The target was the high-affinity zinc uptake system protein ZnuA from Veronia nyctiphanis.

Target sequence: MWLGPDQALAIAKAITKQLVTVDAKNADYYHSNLQKVTKDIEVAKGEIKARLSNYTNQGYFVFHDAYGYFEEAFGLKQTGHFTVDPDRKPGAKTLVKIREALVKNQAQCVFTEPQFNDGFVKSVSKHTKTKVVALDPLGISIPKNGRYVDFLYSLGNKFTECFER

Starting minibinder sequence: SEIIFRFQLRNGTPLYVEFVKDGEDASEIYRLKLRIEGGVSFKFDSARELLRDVLPPLRAIINELVPPPQ

Co-folded model of the target and the binder:
């Protein structure tokens, strides 16, 4: 999820500024909505940071490199990724390097995405102590009326699930 | 080329969320540009990633700021 919490807040502020400009009659309503979004984001950041604070030194791989703002917000450092483009298969050299890192216990977690075949991820992780957890970056489990923070909590819960033992 | 998503505000005023291709080669790098006053630019590696990863959480933020009518 490229839309990290600080970026989401910046976008929310920019949208609200425009709403107030074009619909000044409802300015108090838009400012009230922004205040609620801001509070919800700050609460979620605090709760997720508290849960992840003990795991910031944990090594992990993600399937594609789309989580940079989330990782920055919570002090996580990716060991690596399978691809930069989810429509491209990883190269054999990349798979070998990831396999070597997993065998050497340099990462405890591999995160997958539901739309991709787990076959080669499972193969690379086979006979290692690595945990494989599926992320839900599209928020398939999140209702249509869900909040932005529901996406953020969903991602934070999956990271916590993988790191906890 | 551009990918433009149109959101309509409660008063009927359009809000455009524009994703503008950055570069001239075959790479599909896009920036987010809000066509309201002030812009926010973010970089993506593909249009498919943009549609898959961006739109649901962005739509959620817009709906929290401007809830749809009942």

All structures and effects on binding described here came from computation, not from measurement.

## Positions 10, 34, 50 and 57

The first binder variant had proline in place of Arg10, isoleucine in place of Leu34, glutamine in place of Leu50 and glutamate in place of Pro57. On the target, Arg10 had hydrogen-bonded to Tyr29, Leu34 had grazed a helix, and Pro57 had rested on Met1, Leu3, Tyr148 and Phe151; Leu50 had no steady partner.

The variant ranked higher and became the reference. Ile34 settled against target Ile15, while Gln50 hydrogen-bonded to the target backbone at Val84, and Glu57 at Trp2 and Leu3. These contacts may have helped, but their contributions were not separated.

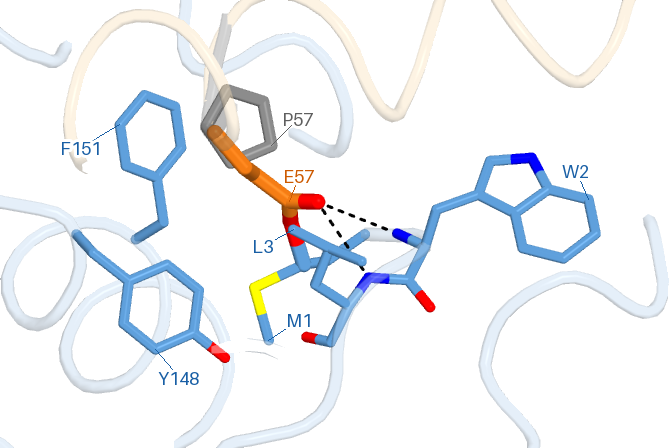
Glutamate (orange) in place of Pro57 (gray), with target Met1, Trp2, Leu3, Tyr148 and Phe151 in blue. Here and below, any dashes link polar atoms that lie close in one sampled model; the description keeps to bonds found in a majority of the models.

## Positions 37, 40, 50 and 54

Methionine in place of Glu37 and leucine in place of Val40 altered a loop touching target Val22 and Gln18. Phenylalanine in place of Gln50 and tryptophan in place of Val54 altered two neighbors of target Trp2.

Predicted affinity decreased. Leu40 and Trp54 reached more of the target, but Phe50 could not keep the hydrogen bond to target Val84, one possible cost.

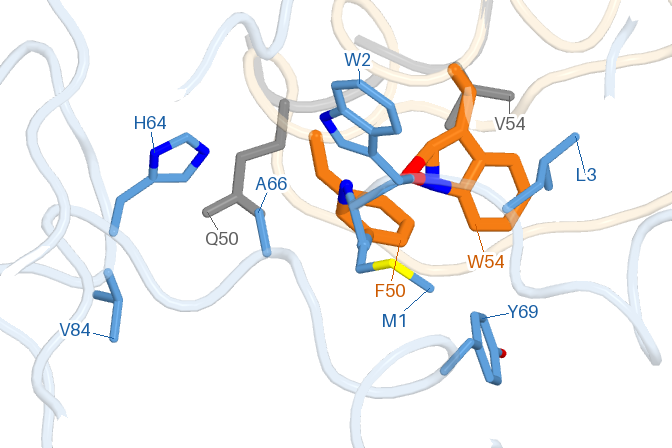
Tryptophan in place of Val54 and phenylalanine in place of Gln50, near target Trp2, Tyr69 and Val84.

## Positions 10 and 42

This variant put glutamate in place of Pro10, which had only brushed the target, and proline in place of Phe42, which had covered target Ile11 and Ala14.

It ranked lower. Neither new residue held a contact, and the binder shifted. Proline lacks a backbone amide hydrogen and may have disturbed the strand at position 42.

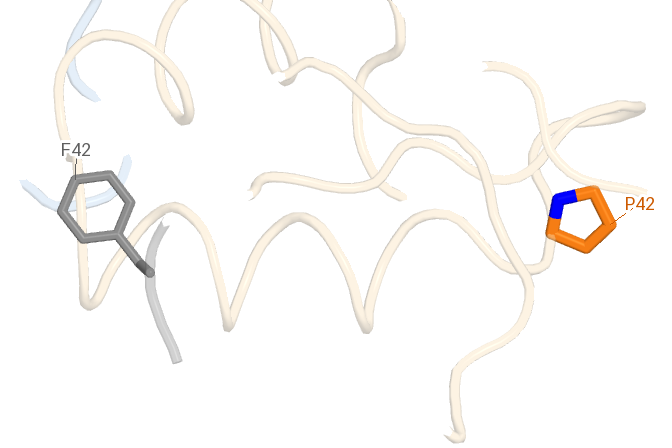
Proline in place of Phe42, with the old binder overlaid on the new pose.

## Position 42

Isoleucine in place of Phe42 changed the same contact with target Ile11 and Ala14, this time alone.

Predicted affinity increased, making this the reference. Ile42 still touched target Ile11, although binder Arg52 lost its salt bridge to target Asp87. A β-branched side chain may have suited the strand better while keeping the contact hydrophobic.

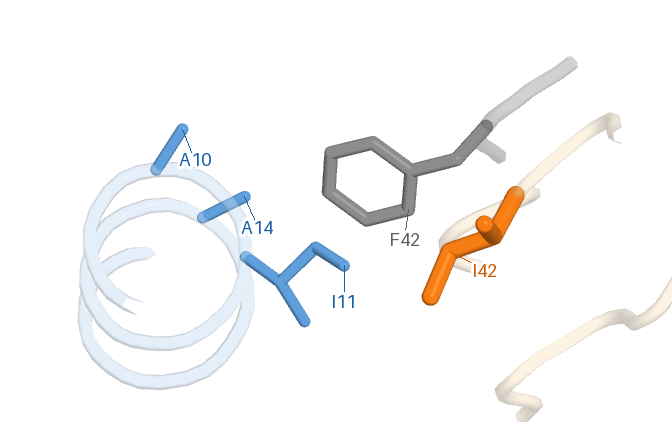
Isoleucine in place of Phe42, beside target Ala10, Ile11 and Ala14.

## Positions 53 and 64

Alanine in place of Asp53 came with glutamine in place of Glu64. Asp53 had hydrogen-bonded to target His64; Glu64 had lain against target Val37 and Arg147, near the like charge of Asp40, and bonded to the Tyr148 backbone.

The ranking was essentially unchanged, and the reference stayed. Gln64 kept the packing and backbone bond, while Ala53 touched target Trp2. Relief of repulsion may have offset the lost histidine bond, or neither mattered much.

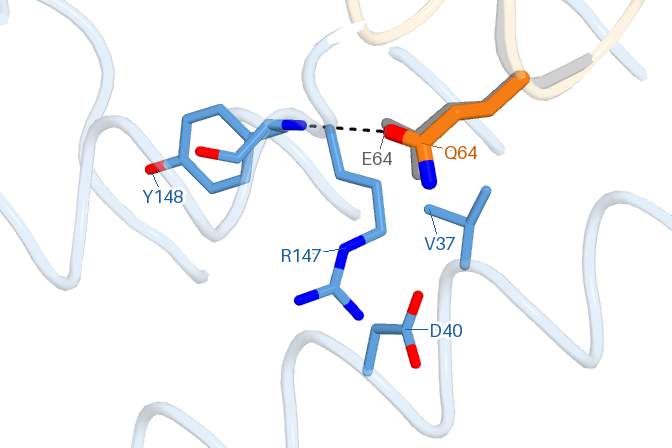
Glutamine in place of Glu64, among target Val37, Asp40, Arg147 and Tyr148.

## Positions 36, 52, 64 and 66

The mutations were tyrosine in place of Ile36, methionine in place of Arg52, phenylalanine in place of Glu64 and isoleucine in place of Val66. Ile36 had spanned target Gln18, Leu19 and Val22, Glu64 had bonded to target Tyr148, and Val66 had touched target Leu19; Arg52 had no steady partner.

Predicted affinity decreased sharply. Tyr36 retained only target Val22, and Phe64 lost the backbone bond. Either ring may have fitted its site poorly.

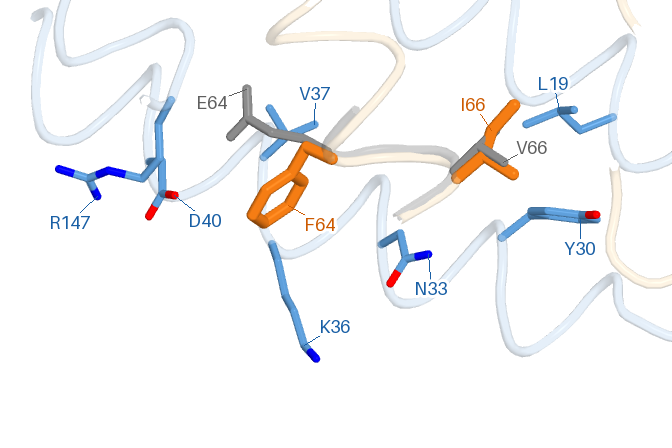
Phenylalanine in place of Glu64 and isoleucine in place of Val66, near target Leu19, Lys36 and Val37.

## Position 52

Isoleucine in place of Arg52 changed a helix residue that held no lasting target contact in the reference.

The two designs ranked about equally, so arginine stayed. Isoleucine also found no partner, which probably explained the indifference.

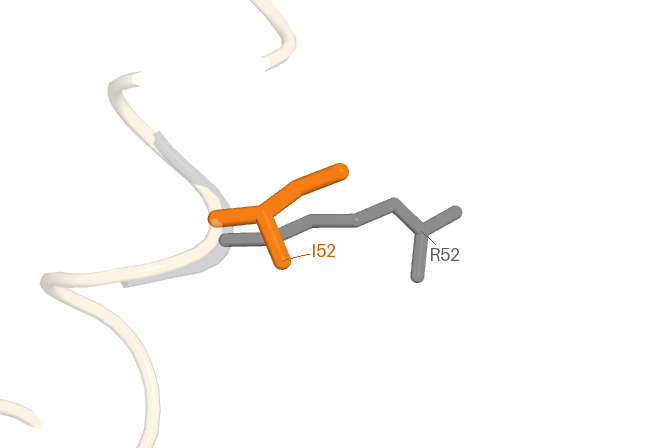
Isoleucine in place of binder Arg52.

## Positions 51, 52, 57 and 61

Isoleucine in place of Leu51 and lysine in place of Arg52 changed residues without steady contacts. With them came tyrosine in place of Glu57, which had bonded to the target Leu3 backbone, and tryptophan in place of Ile61, which had nestled against target Ala8, Ala12 and Tyr148.

This variant ranked far lower. Tyr57 preserved the old contacts and Trp61 added some, but binder Ala60, Ile62 and Leu65 lost contacts. The bulky indole may have lifted that stretch of helix.

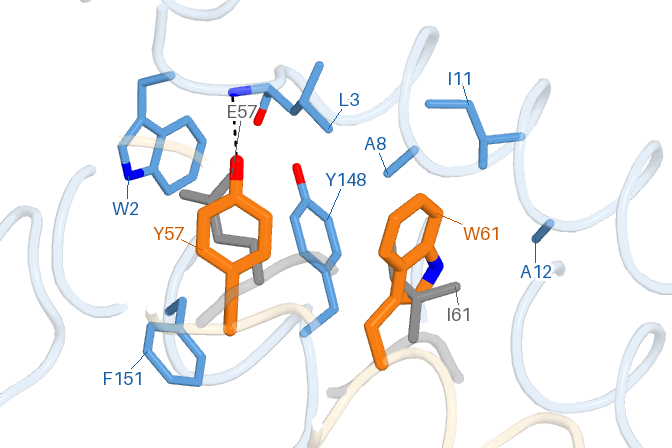
Tyrosine in place of Glu57 and tryptophan in place of Ile61, near target Leu3, Ala8, Ala12 and Tyr148.

## Positions 13 and 53

The binder received isoleucine in place of Thr13, a neighbor of target Val22, and glutamine in place of Asp53, the partner of target His64.

Predicted affinity held steady, and neither mutation was kept. Both contacts survived, and Gln53 also reached target Trp2 and Leu138, apparently to little effect.

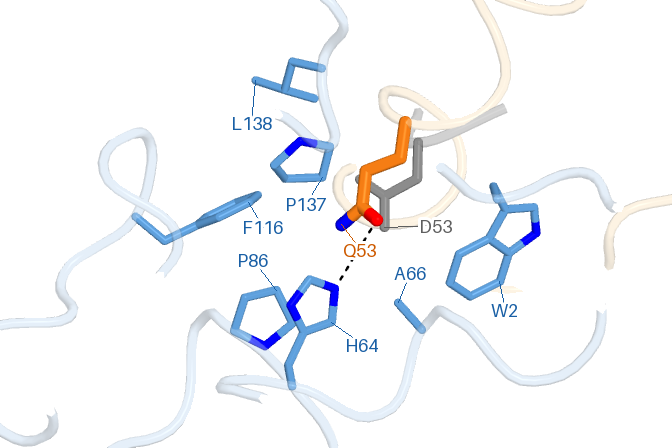
Glutamine in place of Asp53, near target Trp2, His64 and Leu138.

## Positions 11, 36, 56 and 67

This variant combined tyrosine in place of both Asn11 and Ile36, tryptophan in place of Pro56 and methionine in place of Pro67. The first two had met the target around Val22, while the prolines had rested on target Phe151 and Tyr29, respectively.

It ranked much lower, and no reliable binding pose emerged. The added bulk may have been too much, but no single mutation could be blamed.

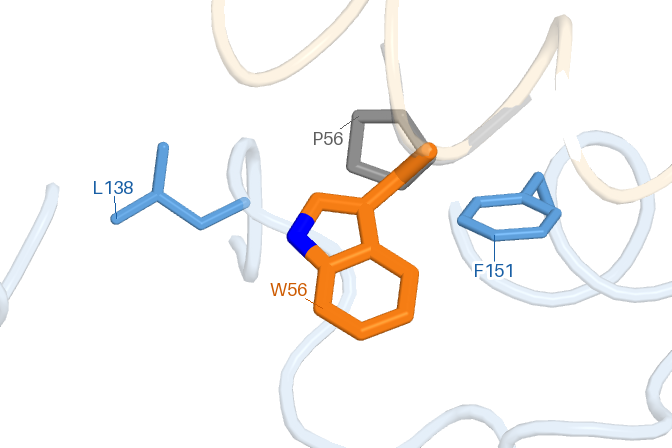
Tryptophan in place of Pro56, with target Leu138 and Phe151.

## Positions 9 and 62

Methionine in place of Leu9 and phenylalanine in place of Ile62 changed contacts with target Leu19 and Ile15, respectively.

A large decrease in predicted affinity followed. Met9 extended to target Val22, but Phe62 only skimmed target Ile15, and binder Asn11 lost its contacts. The original branched side chains probably matched this target helix better.

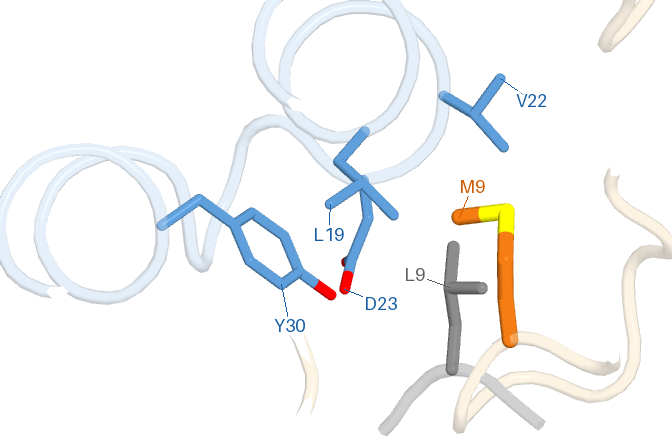
Methionine in place of Leu9, near target Leu19, Val22, Asp23 and Tyr30.

## Arginine at position 10

Arginine in place of Pro10 restored the starting residue where proline had lightly touched target Asp23, Asn26 and Tyr30.

The variant ranked lower. Arg10 lay against target Asn26 and Tyr29, without its original hydrogen bond. Proline's advantage may therefore have come from restraining the loop more than from contact.

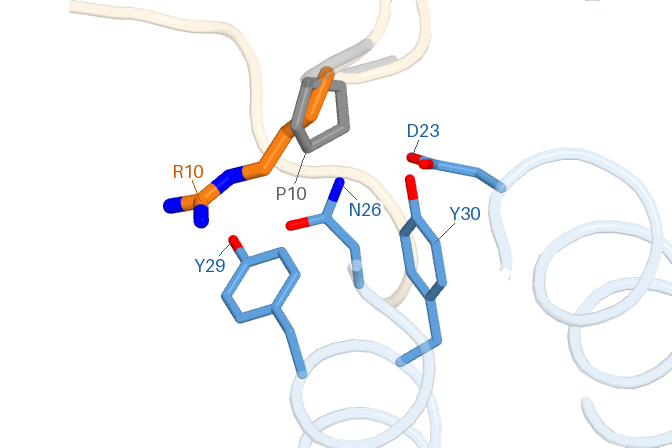
Arginine in place of Pro10, near target Asp23, Asn26, Tyr29 and Tyr30.

## Positions 44 and 65

Leucine in place of Phe44 accompanied isoleucine in place of Leu65. Phe44 had touched target Leu3, and Leu65 had sat among target Ala12, Ile15, Asn33 and Leu34.

Predicted affinity decreased greatly. Leu44 scarcely reached the target, and Ile65 lost target Ile15. Both remained hydrophobic, suggesting that reach and shape mattered at one or both sites.

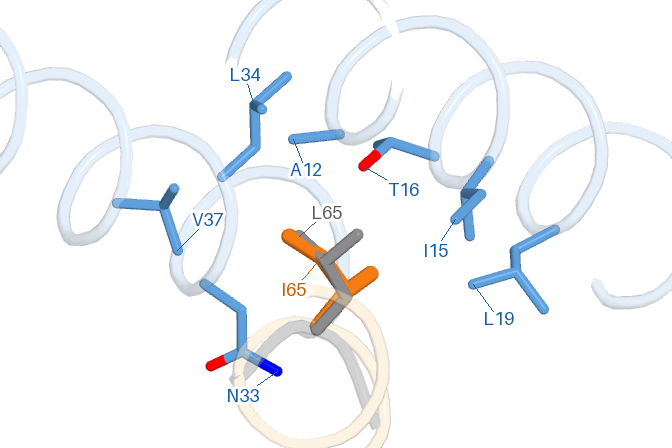
Isoleucine in place of Leu65, among target Ala12, Ile15, Asn33 and Leu34.

## Positions 15 and 44

Arginine in place of Leu15 and glutamine in place of Phe44 changed binder strand residues that had grazed target Leu19 and leaned on target Leu3, respectively.

The pair ranked far lower. Neither new side chain held a contact, and the binder shifted, parting Leu9 and Asn11 from the target. Polar groups probably suited these hydrophobic surroundings poorly.

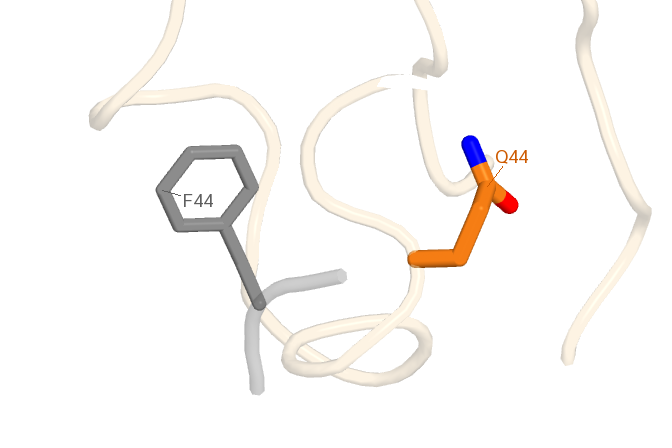
Glutamine in place of Phe44, with the old binder overlaid on the new pose.

## Positions 11, 39, 51 and 64

Arginine stood in place of both Asn11 and Gly39, isoleucine in place of Leu51 and aspartate in place of Glu64. Asn11 and Glu64 had bonded to the target backbone at Val22 and Tyr148, respectively; Gly39 had brushed target Gln18, and Leu51 had no steady partner.

Predicted affinity decreased steeply. Arg11 traded its backbone bond for a salt bridge to target Asp23, Arg39 made no steady contact, and Asp64 kept its bond. The trade may have been unfavorable, though binder Val40, Ala60 and Ile62 also lost contacts.

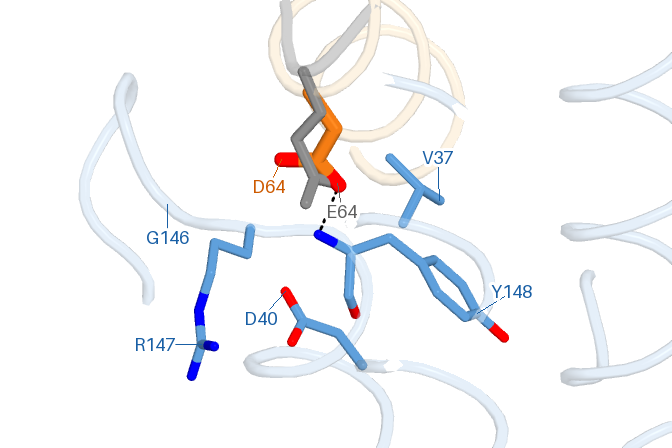
Aspartate in place of Glu64, near target Val37, Asp40, Arg147 and Tyr148.

## Asparagine at position 10

Asparagine in place of Pro10 changed the loop residue bordering target Asp23, Asn26 and Tyr30.

The result ranked far lower. Asn10 only grazed target Tyr29, and binder Asn11 lost its bond to target Val22, consistent with proline holding the loop in position.

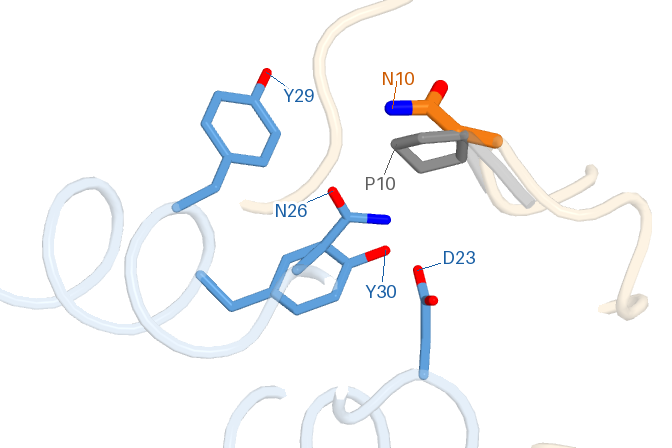
Asparagine in place of Pro10, near target Asp23, Asn26, Tyr29 and Tyr30.

## Positions 39 and 46

Alanine in place of Gly39 came with valine in place of Ser46. The glycine had lightly touched target Gln18, and the serine had no steady contact.

Predicted affinity increased greatly, and this became the reference. Ala39 and binder Ile42 now pressed against target Gln18, which also hydrogen-bonded to the binder backbone at Val40. Val46 stayed clear of the target. Alanine may have steadied the loop and valine the strand, but neither was tested alone.

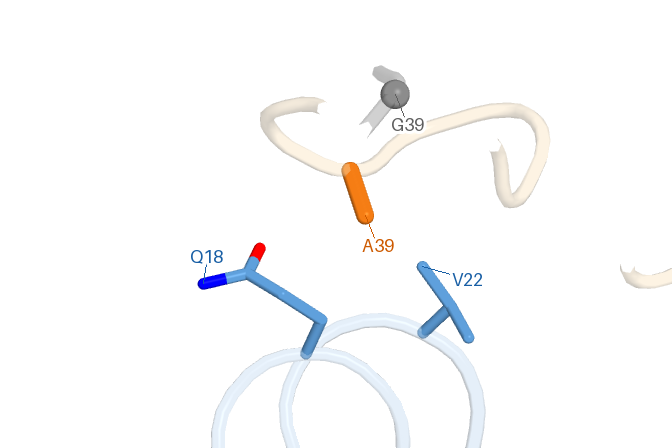
Alanine in place of Gly39, near target Gln18 and Val22, with the old binder overlaid on the new pose.

## Positions 11, 49, 52 and 63

The variant carried aspartate in place of both Asn11 and Asn63, arginine in place of Glu49 and lysine in place of Arg52. In the new reference, Asn11 had bonded to target Val22, Glu49 had touched target Val84 and Asp85, Arg52 had paired with target Asp87, and Asn63 had skimmed target Lys144.

It ranked much lower. Asp11 formed a salt bridge to target Lys25 but lost its backbone bond, Arg49 kept only target Asp85, and Lys52 and Asp63 made little or no contact. The new ion pair apparently could not compensate.

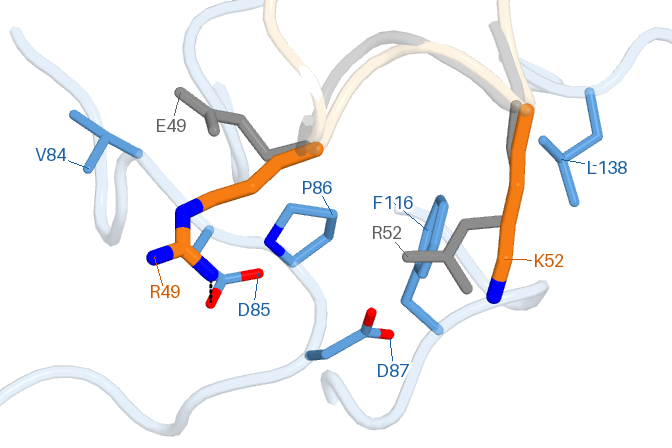
Arginine in place of Glu49 and lysine in place of Arg52, near target Val84, Asp85, Asp87 and Phe116.

## Positions 53 and 57

Serine in place of Asp53 and valine in place of Glu57 changed the hydrogen-bond partners of target His64 and of the target backbone at Trp2 and Leu3.

Predicted affinity hardly moved, and the reference stood. Both positions lost their bonds, but Ser53 touched target Pro137, and Val57 met target Trp2, Leu3, Tyr148 and Phe151. Nonpolar contact may have substituted for the polar interactions.

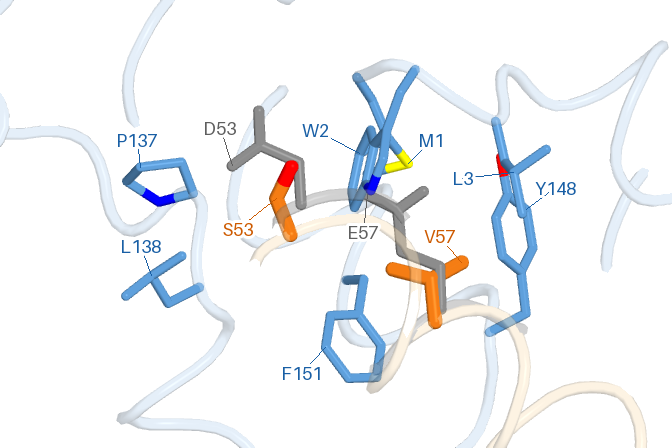
Valine in place of Glu57 and serine in place of Asp53, near target Trp2, Leu3, Pro137 and Phe151.

## What the predictions favored

The best design ranked far higher than the start and carried Pro10, Ile34, Ala39, Ile42, Val46, Gln50 and Glu57.

Final sequence: SEIIFRFQLPNGTPLYVEFVKDGEDASEIYRLKIRIEGAVSIKFDVAREQLRDVLPELRAIINELVPPPQ

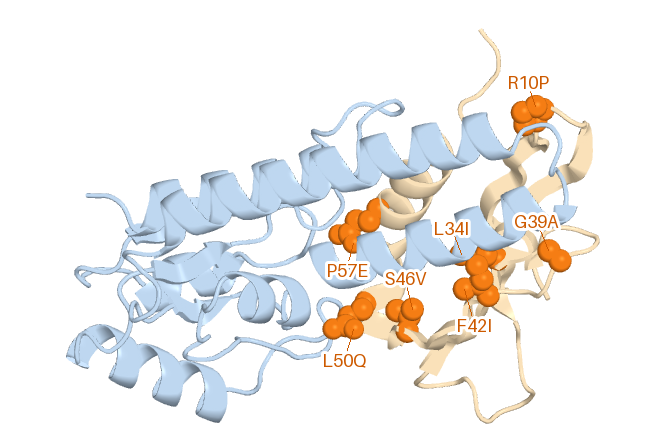
The final complex, with the target pale blue, the binder pale orange and side chains differing from the start as orange spheres.

The predictions favored closely fitted hydrophobic side chains against the target helix running from Ala8 to Val22, supplied by binder Leu9, Ile34, Ile36, Ile42, Phe44, Ile61, Ile62 and Leu65. Single mutations supported isoleucine over phenylalanine at binder position 42, and proline at 10, beside the bond from Asn11 to the target backbone. Alanine at 39, next to target Gln18, and valine at 46 were favored as a pair.

On the binder helix, Gln50, Val54 and Glu57 covered target Trp2 and Leu3, and Glu64 bonded to the target Tyr148 backbone. Negative charge appeared dispensable at binder positions 53, 57 and 64. The predictions disfavored variants with aromatic residues at binder positions 36, 61, 62 or 64, smaller or polar residues at 44, or replacements for Asn11, although these all came with other mutations. Overall they favored preserved shape and restrained loops over added bulk or new salt bridges.